# Fitting a minibinder to a Streptomyces DUF6461 protein

A surface built largely from loops poses an awkward chemical problem: it offers backbone groups that need hydrogen-bond partners, interspersed with greasy side chains that favor burial. This site on a DUF6461 domain-containing protein from Streptomyces also carried several acidic residues, so a binder had to accommodate shape, polarity and charge together.

Target sequence: MVDPGELFGEGWCVTLASGTVPEVLERMGVVGASGVPGGLDLATERLMDGAEEGVLLLGHEVAEGLVMVVELEGTTGWVGVDPLLLSALSSGGGTAVSACEDPNGLTVHVARDGSVLGWLDAVSGRHFGEGFGDVARDLAVVGFAEEEDGPLSGAAAEADGAGRALLAMRALTGAELETEDFSGPWTGGVTTTRP

Starting 78-residue minibinder: MKLRKLTAEEIEELIEEMDELLDEWEEEGDATKEEVREFIDFYDEVQWQAIELGNAELLKKLKVLRFKMIRVGSKVLK

Computed backbone of the complex, before any changes:
């Protein structure tokens, strides 16, 4: 299982959504995304060159019809946790999930069928949102409590916060992210949508 | 934290109050970790109510507020 803290440090957001890479990136505000061979450093250098505003979004297909989008610059907030965008990413009859870590916390945000269901605090295992009950049983398989503030068990109890976020993403989407999923190639660009 | 059901106007007023508090904290530098954690919990409840209302204008304002909240948190919660 990948460790986002080891790959990205403490500021990151990873979004999983159904679709193609160009479709998902366009829904997240990237117009005219470009492909870059190579890893995160090269993609960042090439796609941020000359850009003075916006947030870099990097997309990669991790399974047939399942796209991962990575954000590493969170000083302006995370695009992937915008409830309007996340709900839109789920509107084709699927689940869209964004996990993020910043100084305010480590959370997993969930939308399904065009609606935000809520979010999970990966440090405590507690969740928020009246719609979150729709996914609670799926999350219980990996050890999150079905009750809003119940105890962690199983794999979730043994993992740290970042590991719990990845367990939640796997439970909700079926994706088990590996280090190789972050090796590229990347398709991406800078969103011009202002906050 | 649980709040009574709020109207769109009440949420807008709270967003303005939250924005003013974040400005004060940035200027004075006097927020405690507990105060910021309580603010984040309150923000989450207000955002959830805006989601339930389906009010895109309020959600856009809350998105802008979230950026400022992250900036304050980075100075206090580290």
């Amino acid at each position: 299982m990948v460790d986002p803290g080891e790959l990205f440090g403490e500021g990151w957001c990873v979004t999983l959504a159904s679709g193609t890479v160009p479709e998902v990136l366009e829904r997240m505000g990237v117009v005219g995304a470009s492909g870059v061979p190579g890893g995160l450093d090269l993609a960042t250098e090439r796609l941020m060159d000359g850009a003075e505003e916006g947030v870099l979004l990097l997309g990669h297909e991790v399974a047939e019809g399942l796209v991962m989008v990575v954000e590493l610059e969170g000083t302006t907030g995370w695009v992937g946790v915008d409830p309007l965008l996340l709900s839109a990413l789920s509107s084709g009859g699927g689940t869209a999930v964004s996990a993020c870590e910043d100084p305010n916390g480590l959370t997993v945000h969930v939308a399904r069928d065009g609606s935000v269901l809520g979010w999970l605090d990966a440090v405590s295992g507690r969740h928020f949102g009246e719609g979150f009950g729709d996914v609670a049983r799926d999350l219980a398989v990996v050890g999150f409590a079905e009750e809003e503030d119940g105890p962690l068990s199983g794999a979730a109890a043994e993992a740290d916060g970042a590991g719990r976020a990845l367990l939640a993403m796997r439970a909700l989407t079926g994706a088990e992210l590996e280090t190789e999923d972050f090796s590229g190639p990347w398709t991406g660009g800078v969103t011009t949508t202002r906050p | 934290m649980k709040l009574r059901k709020l109207t769109a106007e009440e949420i807008e007023e709270l967003i303005e109050e939250m924005d003013e508090l974040l400005d004060e904290w940035e200027e004075e530098g006097d927020a405690t970790k507990e105060e910021v954690r309580e603010f984040i919990d309150f923000y989450d409840e207000v955002q959830w109510q805006a989601i339930e209302l389906g009010n895109a204008e309020l959600l856009k304002k809350l998105k802008v507020l979230r950026f400022k909240m992250i900036r304050v948190g980075s100075k206090v919660l580290k």

The binder met the site mainly through its second and third helices. Each mutant was compared with the baseline, meaning the best design up to that point. Nothing was measured experimentally; all structures and binding effects were computational predictions.

## 1. F67W/M69F

In helix 3, binder F67 rested against target T76 and G77, while the backbone of binder M69 hydrogen-bonded to target N104. In the presence of F67W/M69F, predicted binding appeared greatly diminished. No reliable bound arrangement emerged. The larger rings may have crowded the target loops, although either substitution could have been responsible.

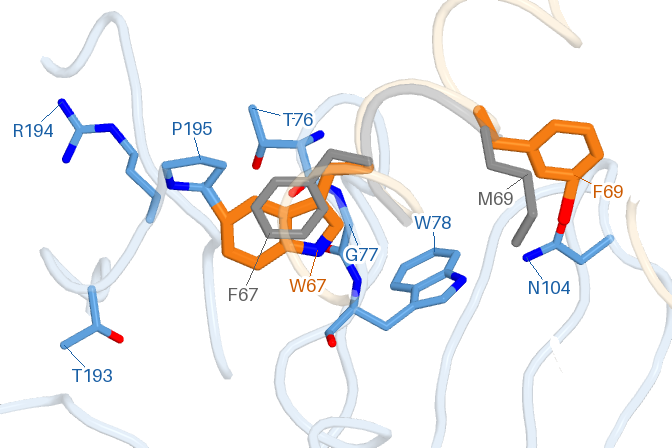
F67W/M69F near target T76, G77 and N104, with old side chains in gray, new ones in orange and target residues in blue. Dashes in these pictures mark polar contacts in a single prediction; only those that persist from model to model count as bonds in the text.

## 2. I40Y/I51M

Consider I40Y/I51M, both in helix 2, where I40 touched target N104 and I51 lay against target P83 and V116. The pair hurt predicted binding badly, and the binder could not be placed with confidence. Losing two compact, branched side chains may have spoiled the fit, but their separate effects were unknown.

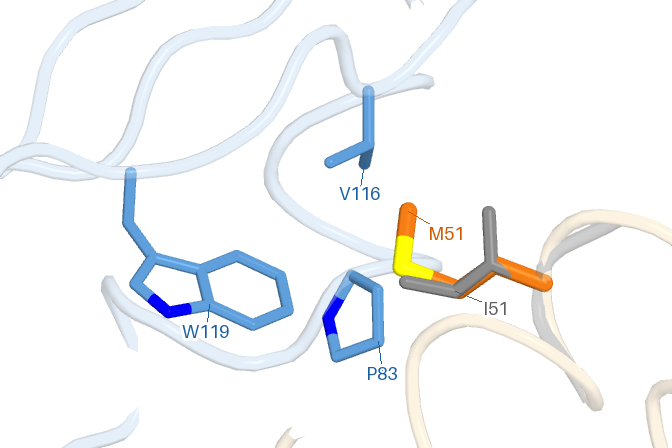
I51M overlaid on the baseline pose, near target P83, V116 and W119.

## 3. E52R

Binder E52 sat near target E130, one negative charge beside another. The predicted effect of E52R on target engagement was a large reduction, with no dependable pose. Simple electrostatics would have suggested a new salt bridge, and the contacts did not explain the result. Removing an apparent repulsion was no guarantee of improvement.

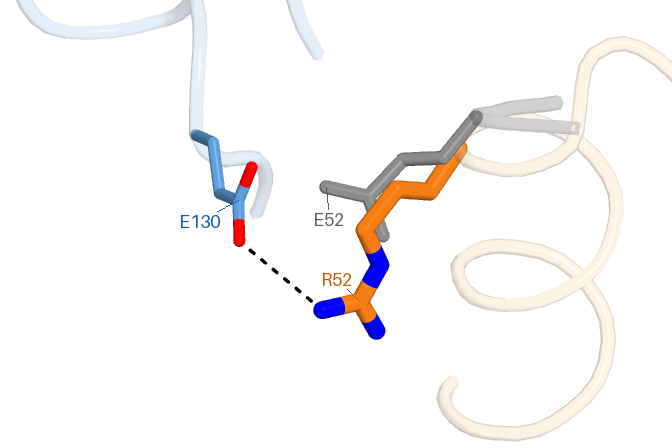
E52R beside target E130.

## 4. Q47N/L59F/F67Y

Binder Q47 grazed target P83 and W119, L59 covered target P83 and L84, and F67 met target T76 and G77. For the Q47N/L59F/F67Y variant, the interface was predicted to bind far worse. The pose became uncertain. Extra bulk at 59 or 67 was a plausible cause, though the shorter amide at 47 could also have contributed.

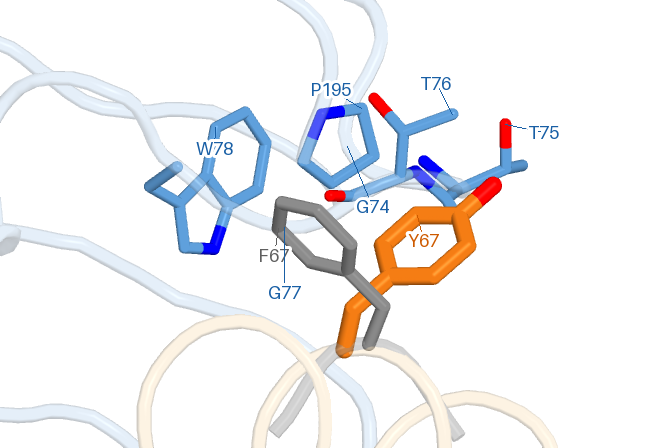
F67Y overlaid on the baseline pose, near target T75, T76, G77 and W78.

## 5. A56V/I70V

Binder A56 touched target L84, while I70 made only glancing contact with target G74, G77, D102 and N104. With A56V/I70V present, predicted binding appeared enhanced, and this mutant became the baseline.

V56 kept the contact with target L84, V70 settled against target T75, T76 and G77, and binder R66 reached target G77. Valine may have offered leucine more nonpolar surface at 56 while letting the helix sit closer at 70. Neither substitution was tested alone.

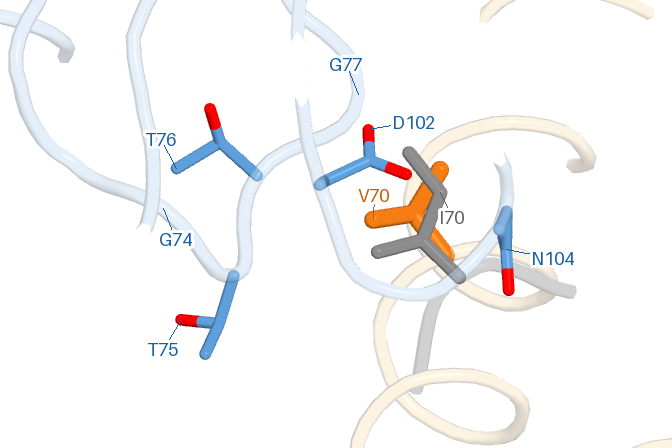
I70V among target T75, T76, G77, D102 and N104.

## 6. L14A/S74A/L77F

Next came L14A/S74A/L77F. Binder L14, in helix 1, had no lasting contact with the target; S74 touched target P103, and L77, in the terminal loop, touched target P103 and N104. The combination helped predicted binding, and all three were carried forward.

A14 stayed off the interface, A74 retained target P103, and F77 lay against target N104. Binder V70 now met target D102 and P103, while R66 left target G77. Alanine favors helices and suits a nonpolar proline ring, and phenylalanine can cover a flat amide, so either might have contributed.

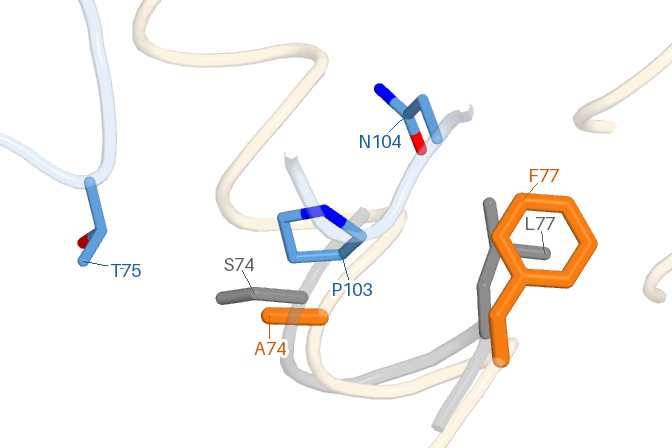
L77F and S74A near target T75, P103 and N104.

## 7. L65V

Binder L65 belonged to helix 3 but made no persistent contact with the target. The effect of L65V on predicted engagement was an improvement, and it joined the baseline.

V65 did not engage the target either. However, binder L59 regained contact with target P83, and K63 now lay against target W78 and hydrogen-bonded to its backbone. The benefit was probably indirect, perhaps a small change in how helix 3 sat within the binder.

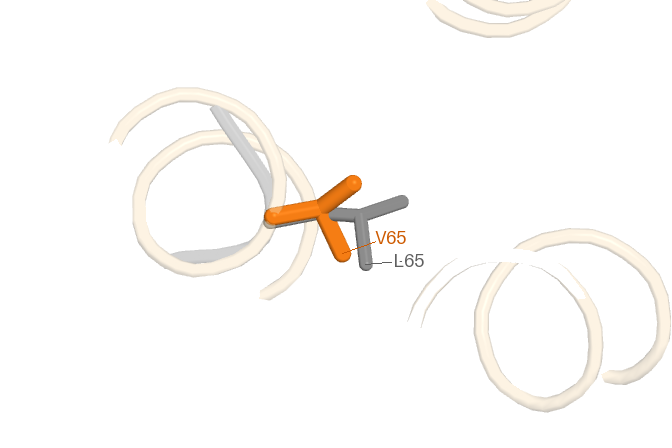
L65V, with no target residue close enough to be drawn.

## 8. K63R

Besides its contacts with target W78, binder K63 touched target D82 and formed a salt bridge with it. For the K63R variant, the interface was predicted to bind about the same, so lysine stayed.

Arginine kept the salt bridge and reached target P195 but gave up W78. Binder L59 lost target P83, and F67 shifted from target T75 to T76. Preserving the positive charge may have mattered more than preserving each neighboring contact.

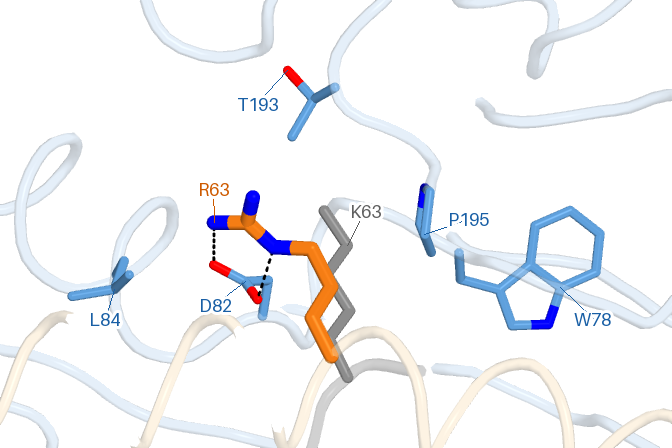
K63R near target W78, D82 and P195.

## 9. W48Y

Binder W48 spread across target L117, W119, G129 and E130. In the presence of W48Y, predicted binding appeared diminished, and tryptophan was retained.

Tyrosine kept three of those partners and added a hydrogen bond to the backbone of target E130, but it no longer reached L117. The new polar bond apparently could not repay the lost nonpolar coverage.

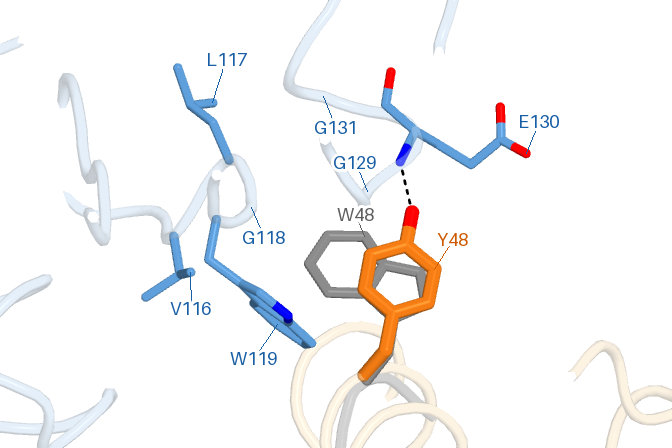
W48Y near target L117, W119, G129 and E130.

## 10. I40L/R66M/A74I

Now take I40L/R66M/A74I. Binder I40 touched target N104, and A74 touched target P103. R66 lay along target V81, hydrogen-bonded to the backbone of target T76 and formed a salt bridge with target D102. These substitutions severely hurt predicted binding, leaving no trustworthy pose.

Methionine could supply neither of arginine's polar interactions, which made it a reasonable suspect. Crowding at 74 or the altered branching at 40 remained possible too.

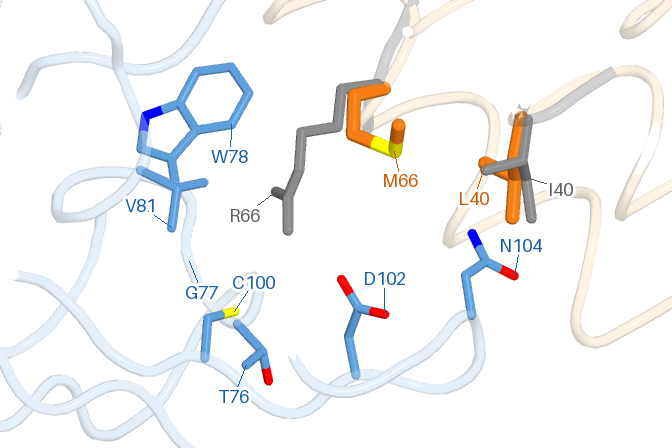
R66M and I40L overlaid on the baseline pose, near target T76, V81, D102 and N104.

## 11. W48E

W48E replaced the indole covering target L117, W119, G129 and E130 with a carboxylate. Predicted engagement fell far below the baseline, and no convincing complex was obtained. Glutamate removed the aromatic surface and would have brought negative charge near target E130. Either change could explain why it fared worse than tyrosine.

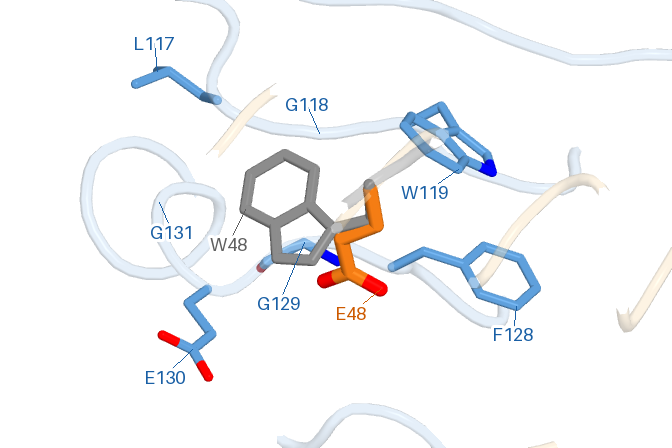
W48E overlaid on the baseline pose, near target L117, W119 and E130.

## 12. V56A/V70P

Binder V56 contacted target L84, and V70 contacted target D102 and P103. For the V56A/V70P variant, the interface was predicted to bind much worse.

A56 only brushed target L84. P70 kept valine's partners and added target T76, and binder K63 and F67 picked up other contacts. However, K63 lost target W78, and R66 lost its salt bridge to target D102. Proline lacks the backbone NH needed within a helix and may have distorted helix 3, compounding the thinner contact at 56.

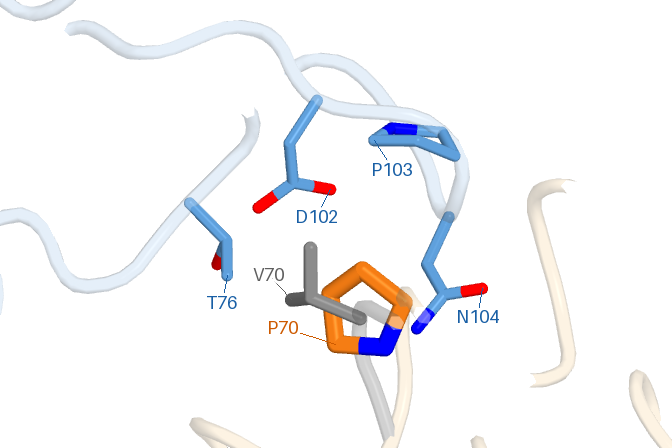
V70P near target T76, D102, P103 and N104.

## 13. I40V/D44W/K63M

Binder I40 touched target N104, D44 touched target W119, and K63 bridged target W78 and D82. With I40V/D44W/K63M, predicted binding appeared diminished.

V40 held its contact, and W44 reached target H109 as well as W119. Binder Q47 and K60 gained target P83 and L84, respectively. M63 still touched target D82, but the salt bridge and the W78 contacts were gone. Since arginine had been tolerated, the lost charge was a plausible, though unisolated, cause.

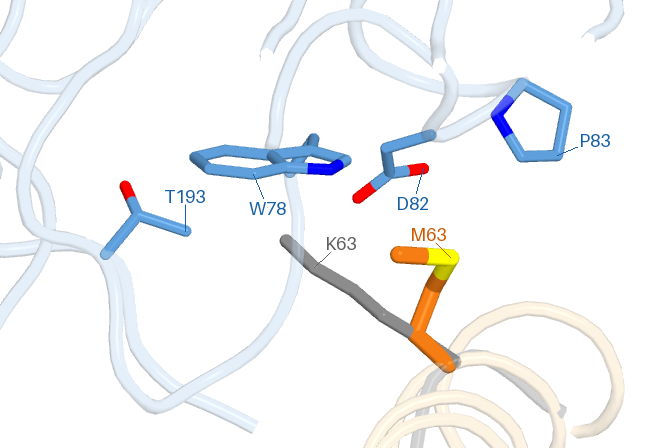
K63M near target W78, D82 and P83.

## 14. M69E/F77L

Turn to M69E/F77L. Both original residues engaged target N104, M69 through its backbone and F77 through side-chain contact. The pair greatly hurt predicted binding.

E69 still hydrogen-bonded to target N104, but L77 merely skimmed target P103. Binder F67 gained target T76 and G77, while L59 lost target P83 and K63 lost target W78. Leucine at 77 had served in earlier baselines, which cast some suspicion on the new charge at 69, although losing the ring may also have mattered.

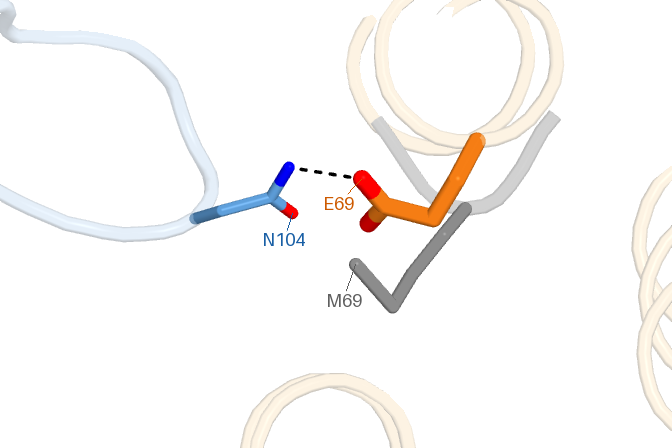
M69E beside target N104.

## 15. K5E/Q47N/W48A

Binder K5 lay in a loop without regular target contact, Q47 lightly touched target P83 and W119, and W48 covered the patch around target L117 and W119. The predicted effect of K5E/Q47N/W48A on engagement was a steep reduction, with no credible pose. Removing the indole fitted the earlier results at 48, though the other substitutions could have added to the loss.

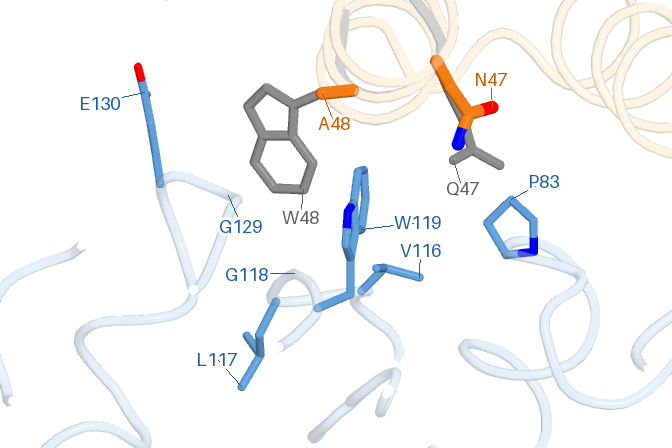
W48A and Q47N overlaid on the baseline pose, near target P83, L117, W119 and E130.

## 16. F67Y/V70L/F77T

Binder F67 touched target T75, V70 touched target D102 and P103, and F77 touched target N104. For the F67Y/V70L/F77T variant, the interface was predicted to bind worse.

Y67 moved to target T76 and R194, L70 traded target P103 for N104, and T77 had no sustained partner. Binder K63 lost target W78, and R66 lost its salt bridge to target D102. Together, the substitutions may have displaced helix 3 from its polar partners.

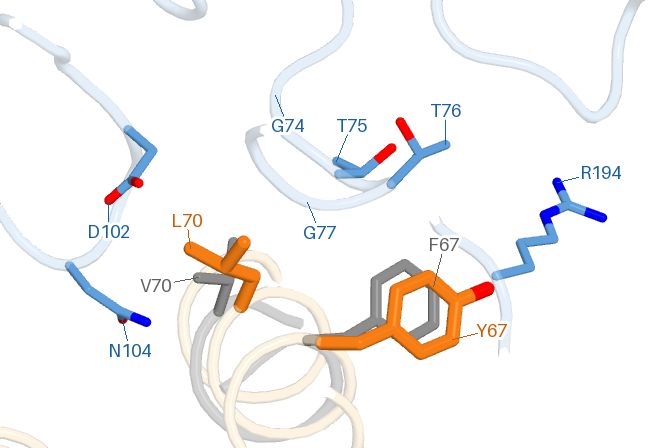
V70L and F67Y near target T75, T76, D102, N104 and R194.

## 17. V64F

Binder V64 had no consistent target contact in the baseline. In the presence of V64F, predicted binding appeared essentially unaffected, and valine stayed. The ring reached target W78 and P195, but these contacts may have been too peripheral to matter.

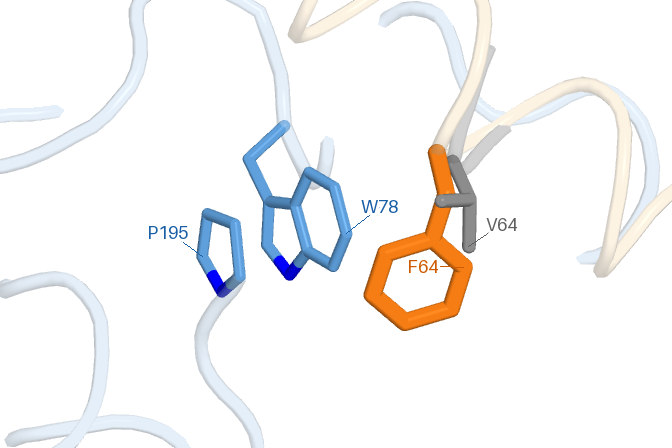
V64F near target W78 and P195.

## 18. L59K/F67V

Consider L59K/F67V, where L59 covered target P83 and L84, and F67 leaned on target T75. The pair hurt predicted binding substantially, and the binder's placement became unreliable. Lysine would have put a charge on a nonpolar patch, while valine may have been too short to reach the loop. Their effects could not be separated.

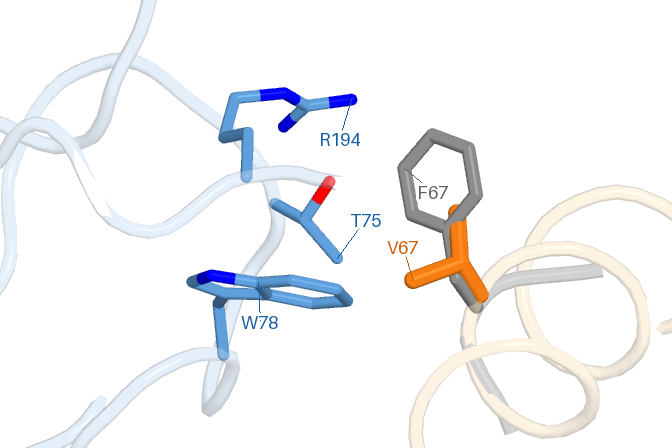
F67V overlaid on the baseline pose, near target T75, W78 and R194.

## What the predictions favored

The best design was mutant 7, which differed from the start by L14A/A56V/L65V/I70V/S74A/L77F. It had a confidently modelled interface and was predicted to bind far better than the starting design.

Final sequence: MKLRKLTAEEIEEAIEEMDELLDEWEEEGDATKEEVREFIDFYDEVQWQAIELGNVELLKKLKVVRFKMVRVGAKVFK

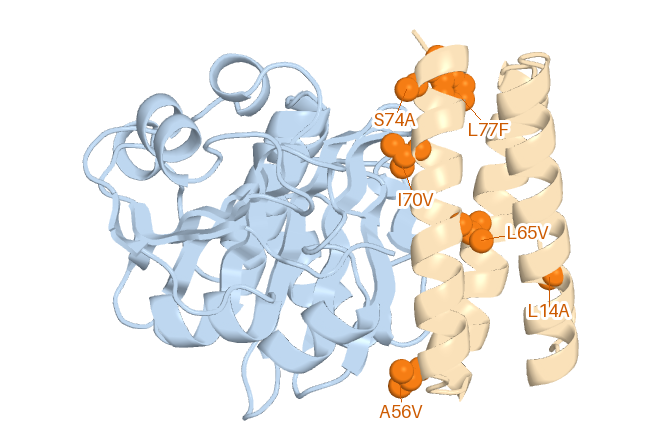
The final complex, with the target in pale blue, the binder in pale orange and side chains that differ from the start as orange spheres.

On helix 2, the predictions most clearly favored a broad aromatic at binder position 48, with tryptophan covering target L117 and W119. Aliphatic I51, V56 and L59 served the patch around target P83 and L84. Positive side chains at 63 and 66 paired with target D82 and D102, and either lysine or arginine suited 63.

Around target P103 and N104, the favored arrangement combined compact V70 and A74 with I40, the backbone of M69 and the ring of F77. Binder F67 lay against target T75, and valine was preferred at 65 despite sitting off the interface. Many of these preferences rested on combined substitutions and were correspondingly tentative.

The predictions argued against shrinking W48 or reversing the charge of E52 and, less directly, against neutralizing 63 or 66, adding charge at 59 or 69, replacing F67, or putting proline into helix 3. Added bulk and extra contacts alone did not reliably improve predicted binding.